A phenylalanine at the end of a long, largely hydrophobic helix marked one edge of the binding site. The target was a Pentapetalae sequence annotated as angiotensin-converting enzyme 2, possibly a single domain, and the binder was a helical minibinder of 91 residues.

Target sequence: MTRQTMICGTAVVLLVHRLIEECLIFNMSKEECMEALSKHANIMPAITSTVWCELEKENKDFFEAYKNTRKEHQTQMVSSSSQKVIPP

Starting binder sequence: SLHYFLLEKYEELKNGGDPEEIKKEFYENIRDDVYEAAGIMQKIYNGELKLSEEEREYLIYMLDALLENADKLSEENVEAIEEFKKVLEAQ

The predicted pose of the binder on its target:
């Protein structure tokens, strides 16, 4: 068993969680995040999908709202203007 | 919480200028982030960094989730994950 294999498998779990949080800021879907992390960091999409799904399980209300927000942004592409970030 | 974190990052993005340029910079920095994360994992493995009980529980939980998808991992990756899990459990 090699040191590189161990580093790859375990380092990615903590990193992928943080990277997914960053991807959410950019209004990215799960599939977009899987592609981006695979392209830019050689992270297996299966790892990203696993971590994403676990985050969904622990944050169901957030991800439900997140999907609605993504649909509203795509519908509003024609009209620009100020947006309000509504606090909880 | 995740909601509060995203609100903070959203305000940084708005103040930092062009969202597409910030996203491009994010992509460019990912490889350095991988290197940093690997260094942290080496310290944990060597006993040089101890995690809190909550941090260990979370990491073990996620490692178990990865093992449930073992058919997409090499045999060496599965063995490494199981060994690292034992290191965390012994901490």

All structures and binding outcomes were computed, not measured. Each trial mutated the binder, starting from the running best, and only improvements were carried forward.

## Trial 1

The modeled complex suggested that tyrosine in place of both Lys9 and Met41, with phenylalanine in place of Glu79, left binding about unchanged. Tyr9 met target Ile25 as the lysine had. Tyr41 kept target Ala11 but lost Thr10 and Leu14, while binder Ala37 gained target Leu15, perhaps in compensation. Phe79 found no steady partner.

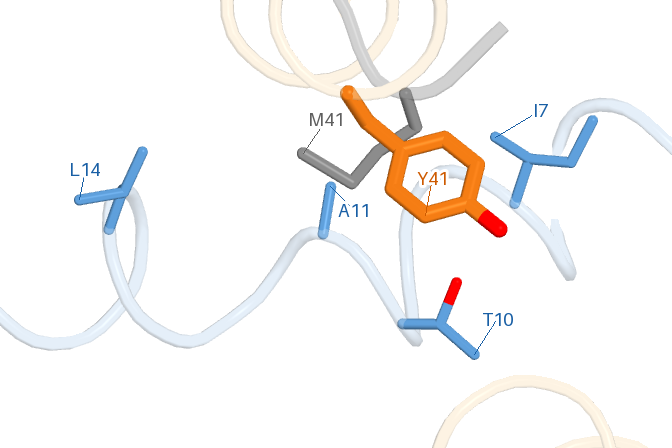
Tyrosine (orange) in place of Met41 (gray), with target Ile7, Thr10, Ala11 and Leu14 in blue. These views use one predicted model apiece and draw its polar contacts as dashes; only those that persist from model to model count as bonds in the text.

## Trial 2

Alanine in place of Phe26, isoleucine in place of Ala65 and arginine in place of Asn77: likely a far poorer binder than the running best. Binder Phe26 had nestled among target Leu19, Glu22, Cys23 and Phe26, a surface that a methyl group could hardly cover. The variant could not be placed reliably, so this explanation remained an inference.

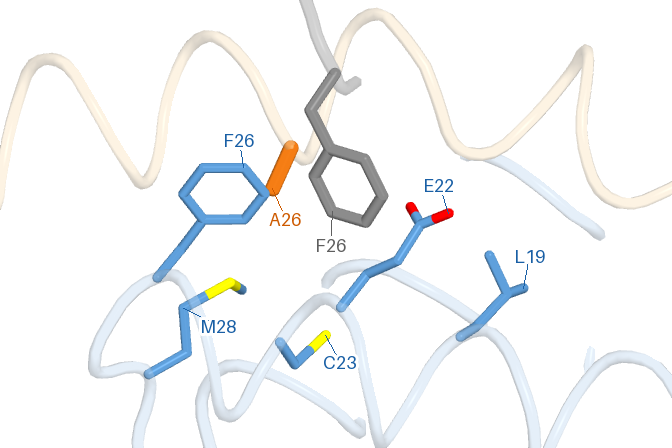
Alanine in place of binder Phe26, near target Leu19, Glu22, Cys23 and Phe26.

## Trial 3

With phenylalanine in place of Leu7, arginine in place of Met41 and leucine in place of Phe84, the predicted complex weakened. Met41 and Phe84 had shared target Thr10, and Met41 had also covered target Ala11 and Leu14. A charge may have suited this mostly nonpolar patch poorly, although the new arrangement was uncertain.

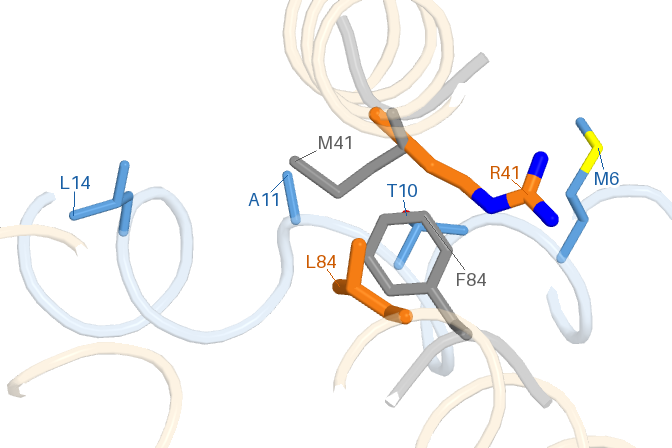
Arginine in place of Met41 and leucine in place of Phe84, near target Met6, Thr10, Ala11 and Leu14.

## Trial 4

Alanine in place of Leu6 was evaluated, and this binder was predicted to bind more strongly than the running best. The leucine had rested against target Leu24, Ile25 and Phe62, whereas alanine only grazed Ile25. Binder Asp33 also drew near the like-charged target Glu22. Neither change explained the gain, but the mutation was carried forward.

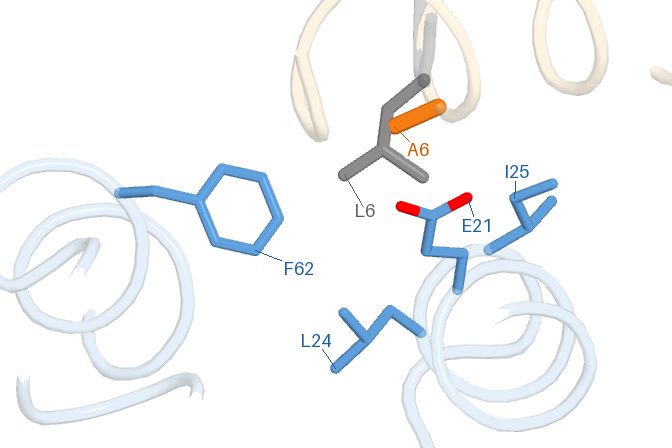
Alanine in place of Leu6, near target Leu24, Ile25 and Phe62.

## Trial 5

Lysine in place of Leu13, leucine in place of Asp33 and arginine in place of Phe84 probably left the binder holding the target far less tightly, by prediction. Leu13 and Phe84 had only brushed the target, and Asp33 had lain against target Leu15. No dependable binding mode emerged; the new charges may have disturbed the binder's own hydrophobic packing.

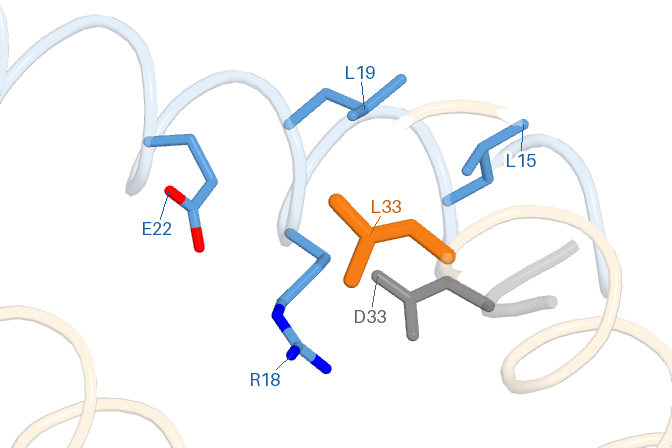
Leucine in place of Asp33, near target Leu15, Arg18, Leu19 and Glu22.

## Trial 6

Here methionine in place of each of Lys9, Phe26 and Val34 sharply lowered predicted binding. Lys9 had contacted target Ile25, Val34 target Leu15, and binder Phe26 the patch around target Cys23. The variant's position was too uncertain to trace the loss to any one mutation.

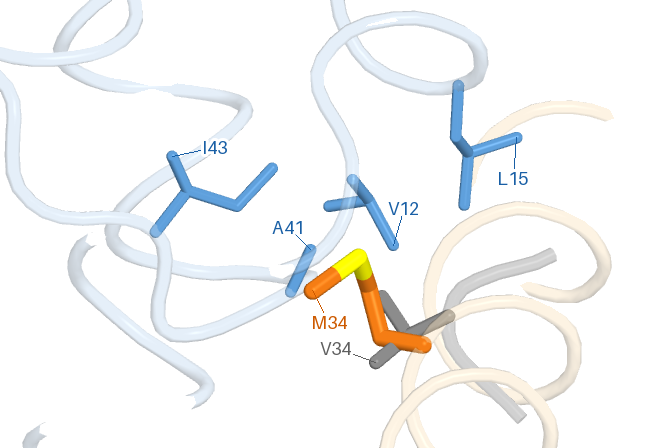
Methionine in place of Val34, near target Val12, Leu15, Ala41 and Ile43.

## Trial 7

The modeled complex suggested that tyrosine in place of Val34, alanine in place of Met41 and lysine in place of Tyr61 tightened binding. On the binder's second helix, Tyr34 kept target Leu15 and added Cys8 and Ala11, while the small Ala41 retained only target Thr10. On the third helix, position 61 exchanged a hydrogen bond to target Glu54 for a salt bridge to Glu58.

The binder also shifted, bringing its Lys23 onto target Met28 and its Tyr45 onto target Met6, with a hydrogen bond to target Thr10. Redistributed bulk and complementary charge may both have helped, and all three mutations were kept.

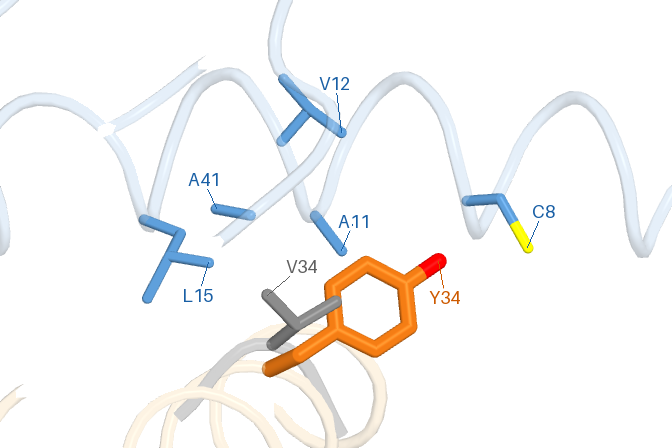
Tyrosine in place of Val34, near target Cys8, Ala11, Val12 and Leu15.

## Trial 8

Methionine in place of Phe26, tyrosine in place of Asp33 and glutamine in place of Asn77: likely a poorer binder than the running best. Tyr33 lay against target Arg18 and Leu19 but could not form the aspartate's salt bridge to that arginine, a plausible cost. Met26 lacked the ring's contact with target Cys23, Gln77 had no steady partner, and the shifted binder lost packing on target Cys8 and Met28.

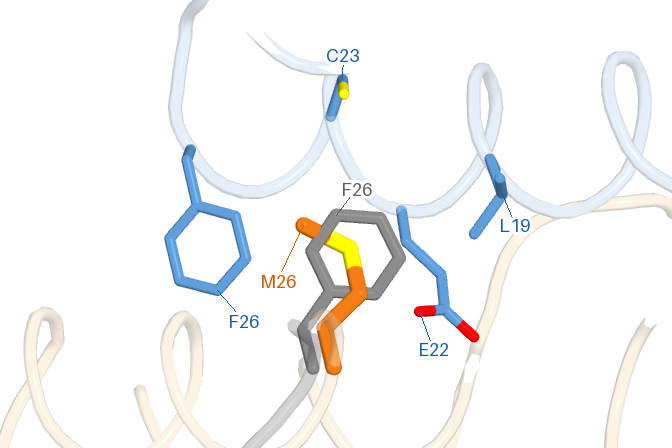
Methionine in place of binder Phe26, near target Leu19, Glu22, Cys23 and Phe26.

## Trial 9

With valine in place of Ala37, proline in place of Leu66 and tyrosine in place of Glu76, the computed complex weakened. Leu66 had spanned target Val13, Ile47 and Thr50; proline reached only Val13 and, lacking a backbone amide hydrogen, may have distorted the binder's third helix. Tyr76 gave up target Met1 and Thr5, while position 37 traded target Ala11 for Leu14 and Leu15.

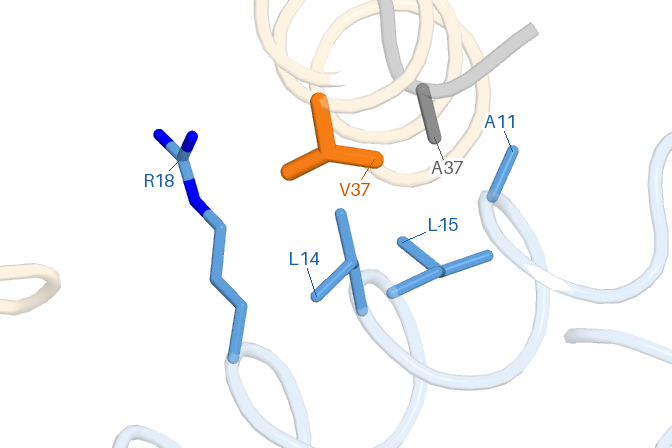
Valine in place of Ala37, near target Ala11, Leu14 and Leu15.

## Trial 10

Phenylalanine in place of both Tyr10 and Tyr34 was evaluated with aspartate in place of Leu13. This binder was predicted to bind far more weakly than the running best. Without the hydroxyl, Phe34 held target Ala11 and Leu15 but not Cys8. Asp13 lost the leucine's contact with target Ile25, consistent with a short, charged side chain fitting that nonpolar partner poorly.

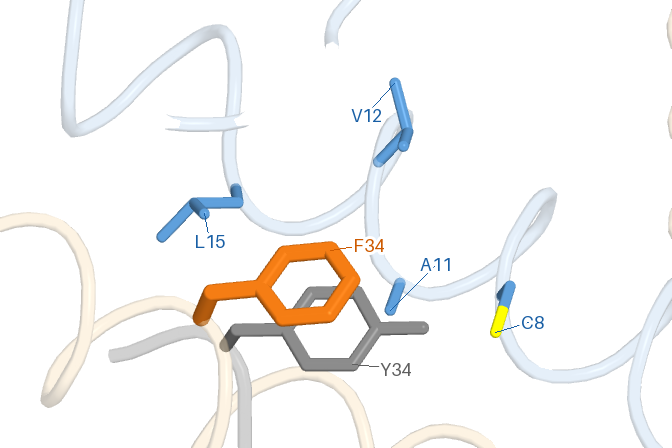
Phenylalanine in place of Tyr34, near target Cys8, Ala11 and Leu15.

## Trial 11

Phenylalanine in place of Ala6, lysine in place of Tyr27 and leucine in place of Ala38 were expected to leave the binder much less tightly bound. Tyr27 had leaned on target Ala36 and His40, and Ala6 by then touched target Phe62. Loss of the tyrosine ring or crowding at either former alanine could have been responsible, but the model gave no trustworthy placement.

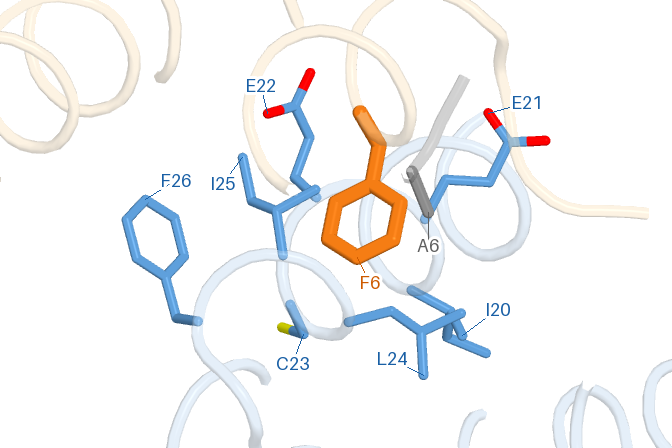
Phenylalanine in place of Ala6, overlaid on the earlier design's pose, with target Ile20 through Phe26.

## Trial 12

Here methionine in place of Phe26, glutamate in place of Gln42 and phenylalanine in place of Tyr58 raised predicted binding. Position 58 gave up its hydrogen bond and packing with target His17 and settled against target Leu55 and Glu58. Glu42 stayed on target Ile7, while Met26 kept target Glu22 and Phe26 but not Leu19 or Cys23.

The less polar ring at 58 may have suited its new surroundings, though its effect was not isolated. Met26 had also appeared in two poorer variants, suggesting that the accompanying mutations mattered. All three were retained.

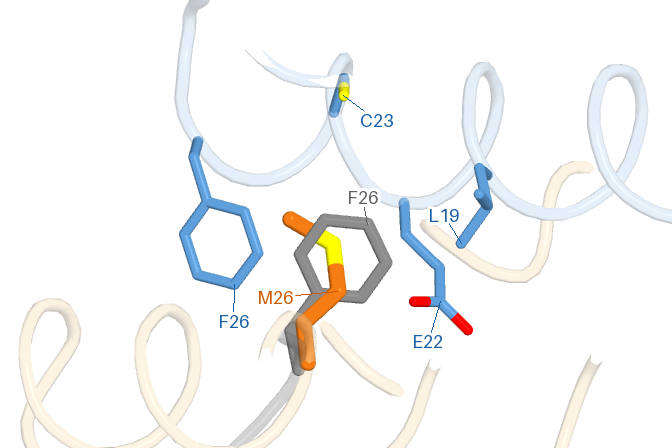
Methionine in place of binder Phe26, beside target Leu19, Glu22, Cys23 and Phe26.

## Trial 13

The modeled complex suggested that leucine in place of Met62 did not appreciably change binding. Leucine preserved the contact with target Val51 and added Glu54, apparently a conservative exchange between hydrophobic side chains of similar size. The running best kept Met62.

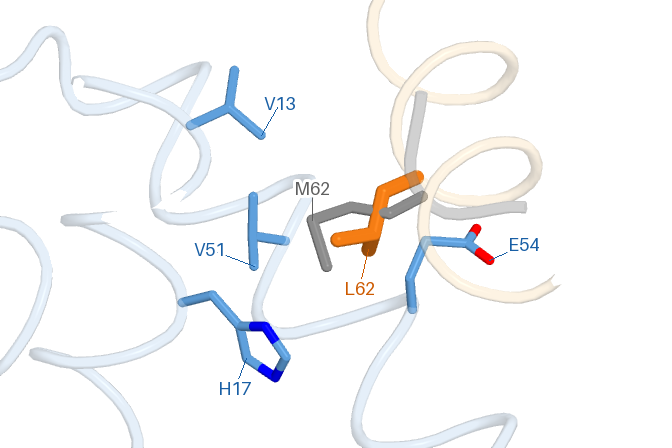
Leucine in place of Met62, near target Val51 and Glu54.

## Trial 14

Isoleucine in place of Leu2, glutamate in place of Tyr27 and glutamine in place of Ala65: likely a much poorer binder than the running best. Leu2 had touched target Glu21, and Ala65 had skimmed target Thr50 and Glu54. Removing the aromatic ring from target Ala36 and His40 was a plausible cause, although the new contacts could not be resolved.

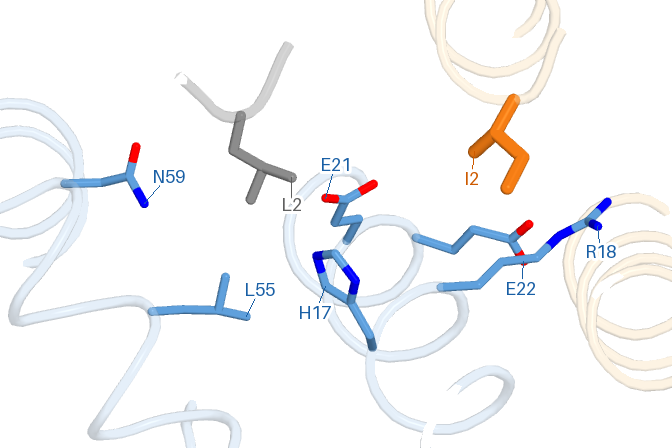
Isoleucine in place of Leu2, overlaid on the earlier design's pose, near target His17, Glu21 and Asn59.

## Trial 15

With isoleucine in place of Tyr27, leucine in place of Ala38 and glutamine in place of Glu42, the predicted complex weakened greatly. Ile27 reached target His40 but not Ala36. Leu38 pressed against target Cys8 and Ala11, and may have displaced binder Tyr34, which lost that alanine. Position 42 remained on target Ile7.

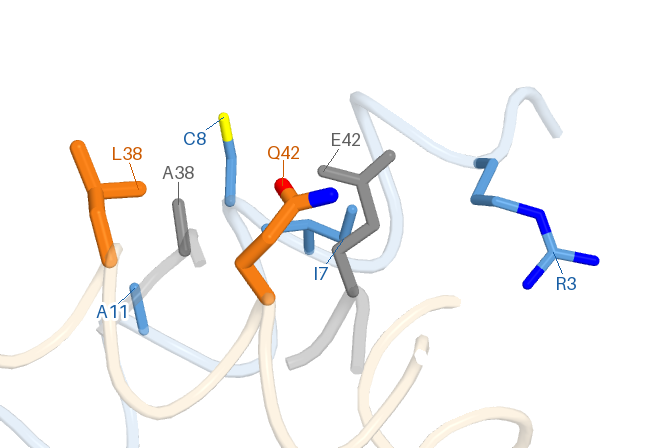
Leucine in place of Ala38 and glutamine in place of Glu42, near target Arg3, Ile7, Cys8 and Ala11.

## Trial 16

Alanine in place of Lys23, glutamate in place of Lys61 and serine in place of Glu83 were evaluated. This binder was computed to bind far more weakly than the running best, and its orientation was uncertain. Reversing the charge at 61 presumably turned the salt bridge with target Glu58 into repulsion. The other mutations shortened side chains that had rested on target Phe26 and Met6.

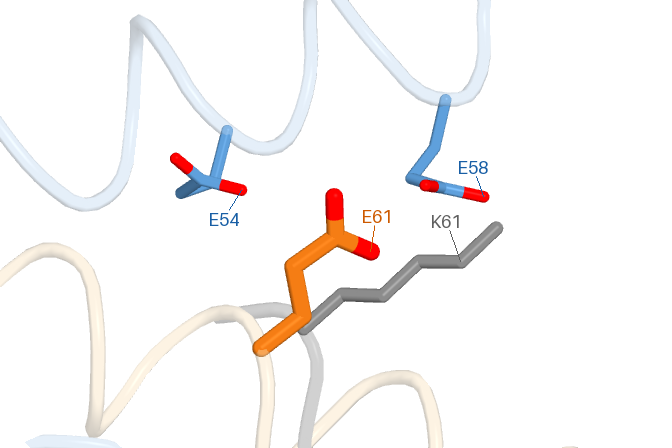
Glutamate in place of Lys61, near target Glu54 and Glu58.

## Trial 17

Leucine in place of Met62, threonine in place of Ser74 and glutamine in place of Asn77 were expected to leave the binder more tightly bound. Asn77 had only grazed the target, whereas the longer glutamine hydrogen-bonded to the backbone of target Gly9 and lay against that glycine and Ile47. In the preceding loop, Thr74 firmed up a marginal contact with target Met44. Leu62 again met target Val51 and Glu54.

Because Leu62 alone had been neutral, the gain probably involved positions 74 or 77, although glutamine had found no such partner in trial 8. All three mutations were kept.

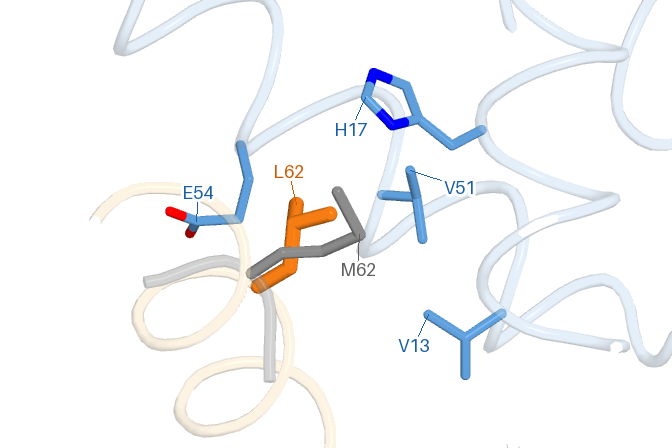
Leucine in place of Met62, beside target Val13, His17, Val51 and Glu54.

## Trial 18

Here methionine in place of Lys23, phenylalanine in place of Tyr27 and valine in place of Ala41 greatly lowered predicted binding. Met23 lost target Phe26. Phe27 kept target His40 but traded Ala36 for Leu19 and Leu37. Val41 added target Ile7 and Leu14, yet binder Tyr45 lost its hydrogen bond and packing with target Thr10. The new hydrophobic contacts apparently did not compensate.

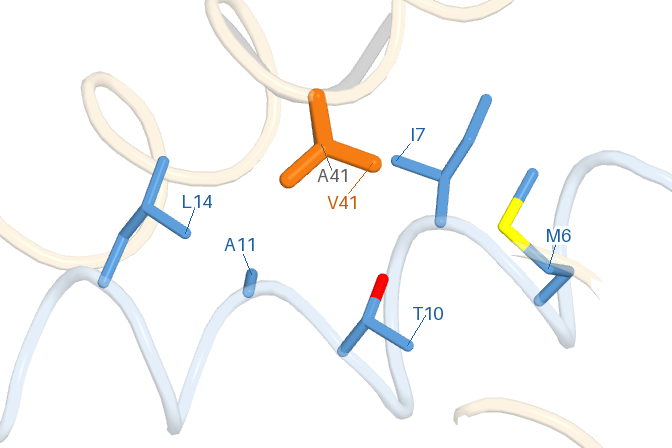
Valine in place of binder Ala41, near target Ile7, Thr10 and Leu14.

## Trial 19

The modeled complex suggested that leucine in place of Tyr27 greatly loosened binding. Leucine retained target His40 but not Ala36, and binder Asp33 stopped packing against target Arg18. This single mutation isolated the importance of Tyr27. Isoleucine and phenylalanine had also missed target Ala36, suggesting that the full reach of the hydroxylated ring mattered.

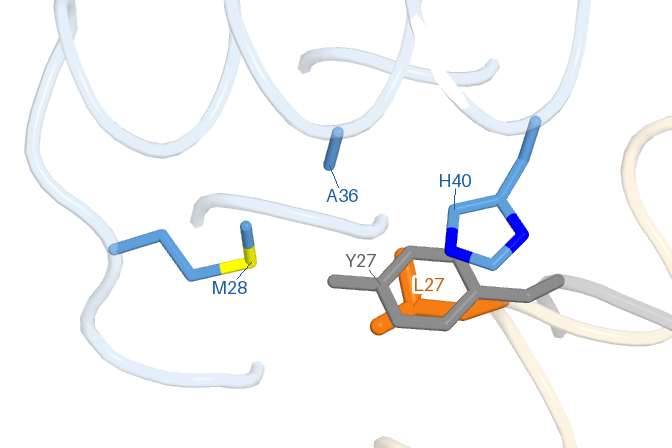
Leucine in place of Tyr27, near target Met28, Ala36 and His40.

## Overall best design

The design from trial 17 was the overall best, with a confidently modeled interface and far better predicted binding than the start. It combined the mutations of trials 4, 7, 12 and 17.

Final binder sequence: SLHYFALEKYEELKNGGDPEEIKKEMYENIRDDYYEAAGIAEKIYNGELKLSEEEREFLIKLLDALLENADKLTEEQVEAIEEFKKVLEAQ

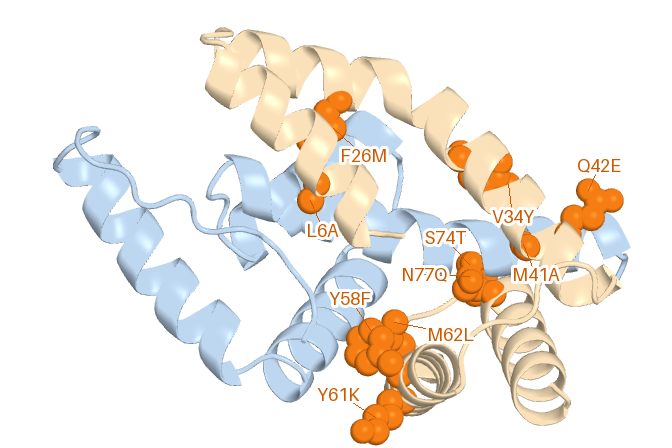
The final complex, with the target pale blue, the binder pale orange and side chains differing from the start as orange spheres.

## What the predictions favored

The predictions favored broad hydrophobic coverage of the target's long first helix, mainly by the binder's second helix. Methionine or phenylalanine at binder position 26 served near target Phe26, Tyr34 covered target Ala11 and Leu15, and Ala41 and Tyr45 shared target Thr10. From the binder's third helix, Phe58, leucine or methionine at 62, and Leu66 covered the target face running from Ile47 to Glu58. The preferences established by single mutations were tyrosine at binder position 27, against target Ala36 and His40, and alanine over leucine at 6.

The favored polar residues had complementary partners: binder Asp33 and Glu36 with target Arg18, Lys61 with target Glu58, and Gln77 with the backbone of target Gly9.

The predictions disfavored every variant that replaced binder Tyr27. On the weaker evidence of combined mutations, they also argued against alanine at binder position 26, loss of the acid at 33, an acid at 61, proline at 66, charge at 13, and added bulk at 6 or 38.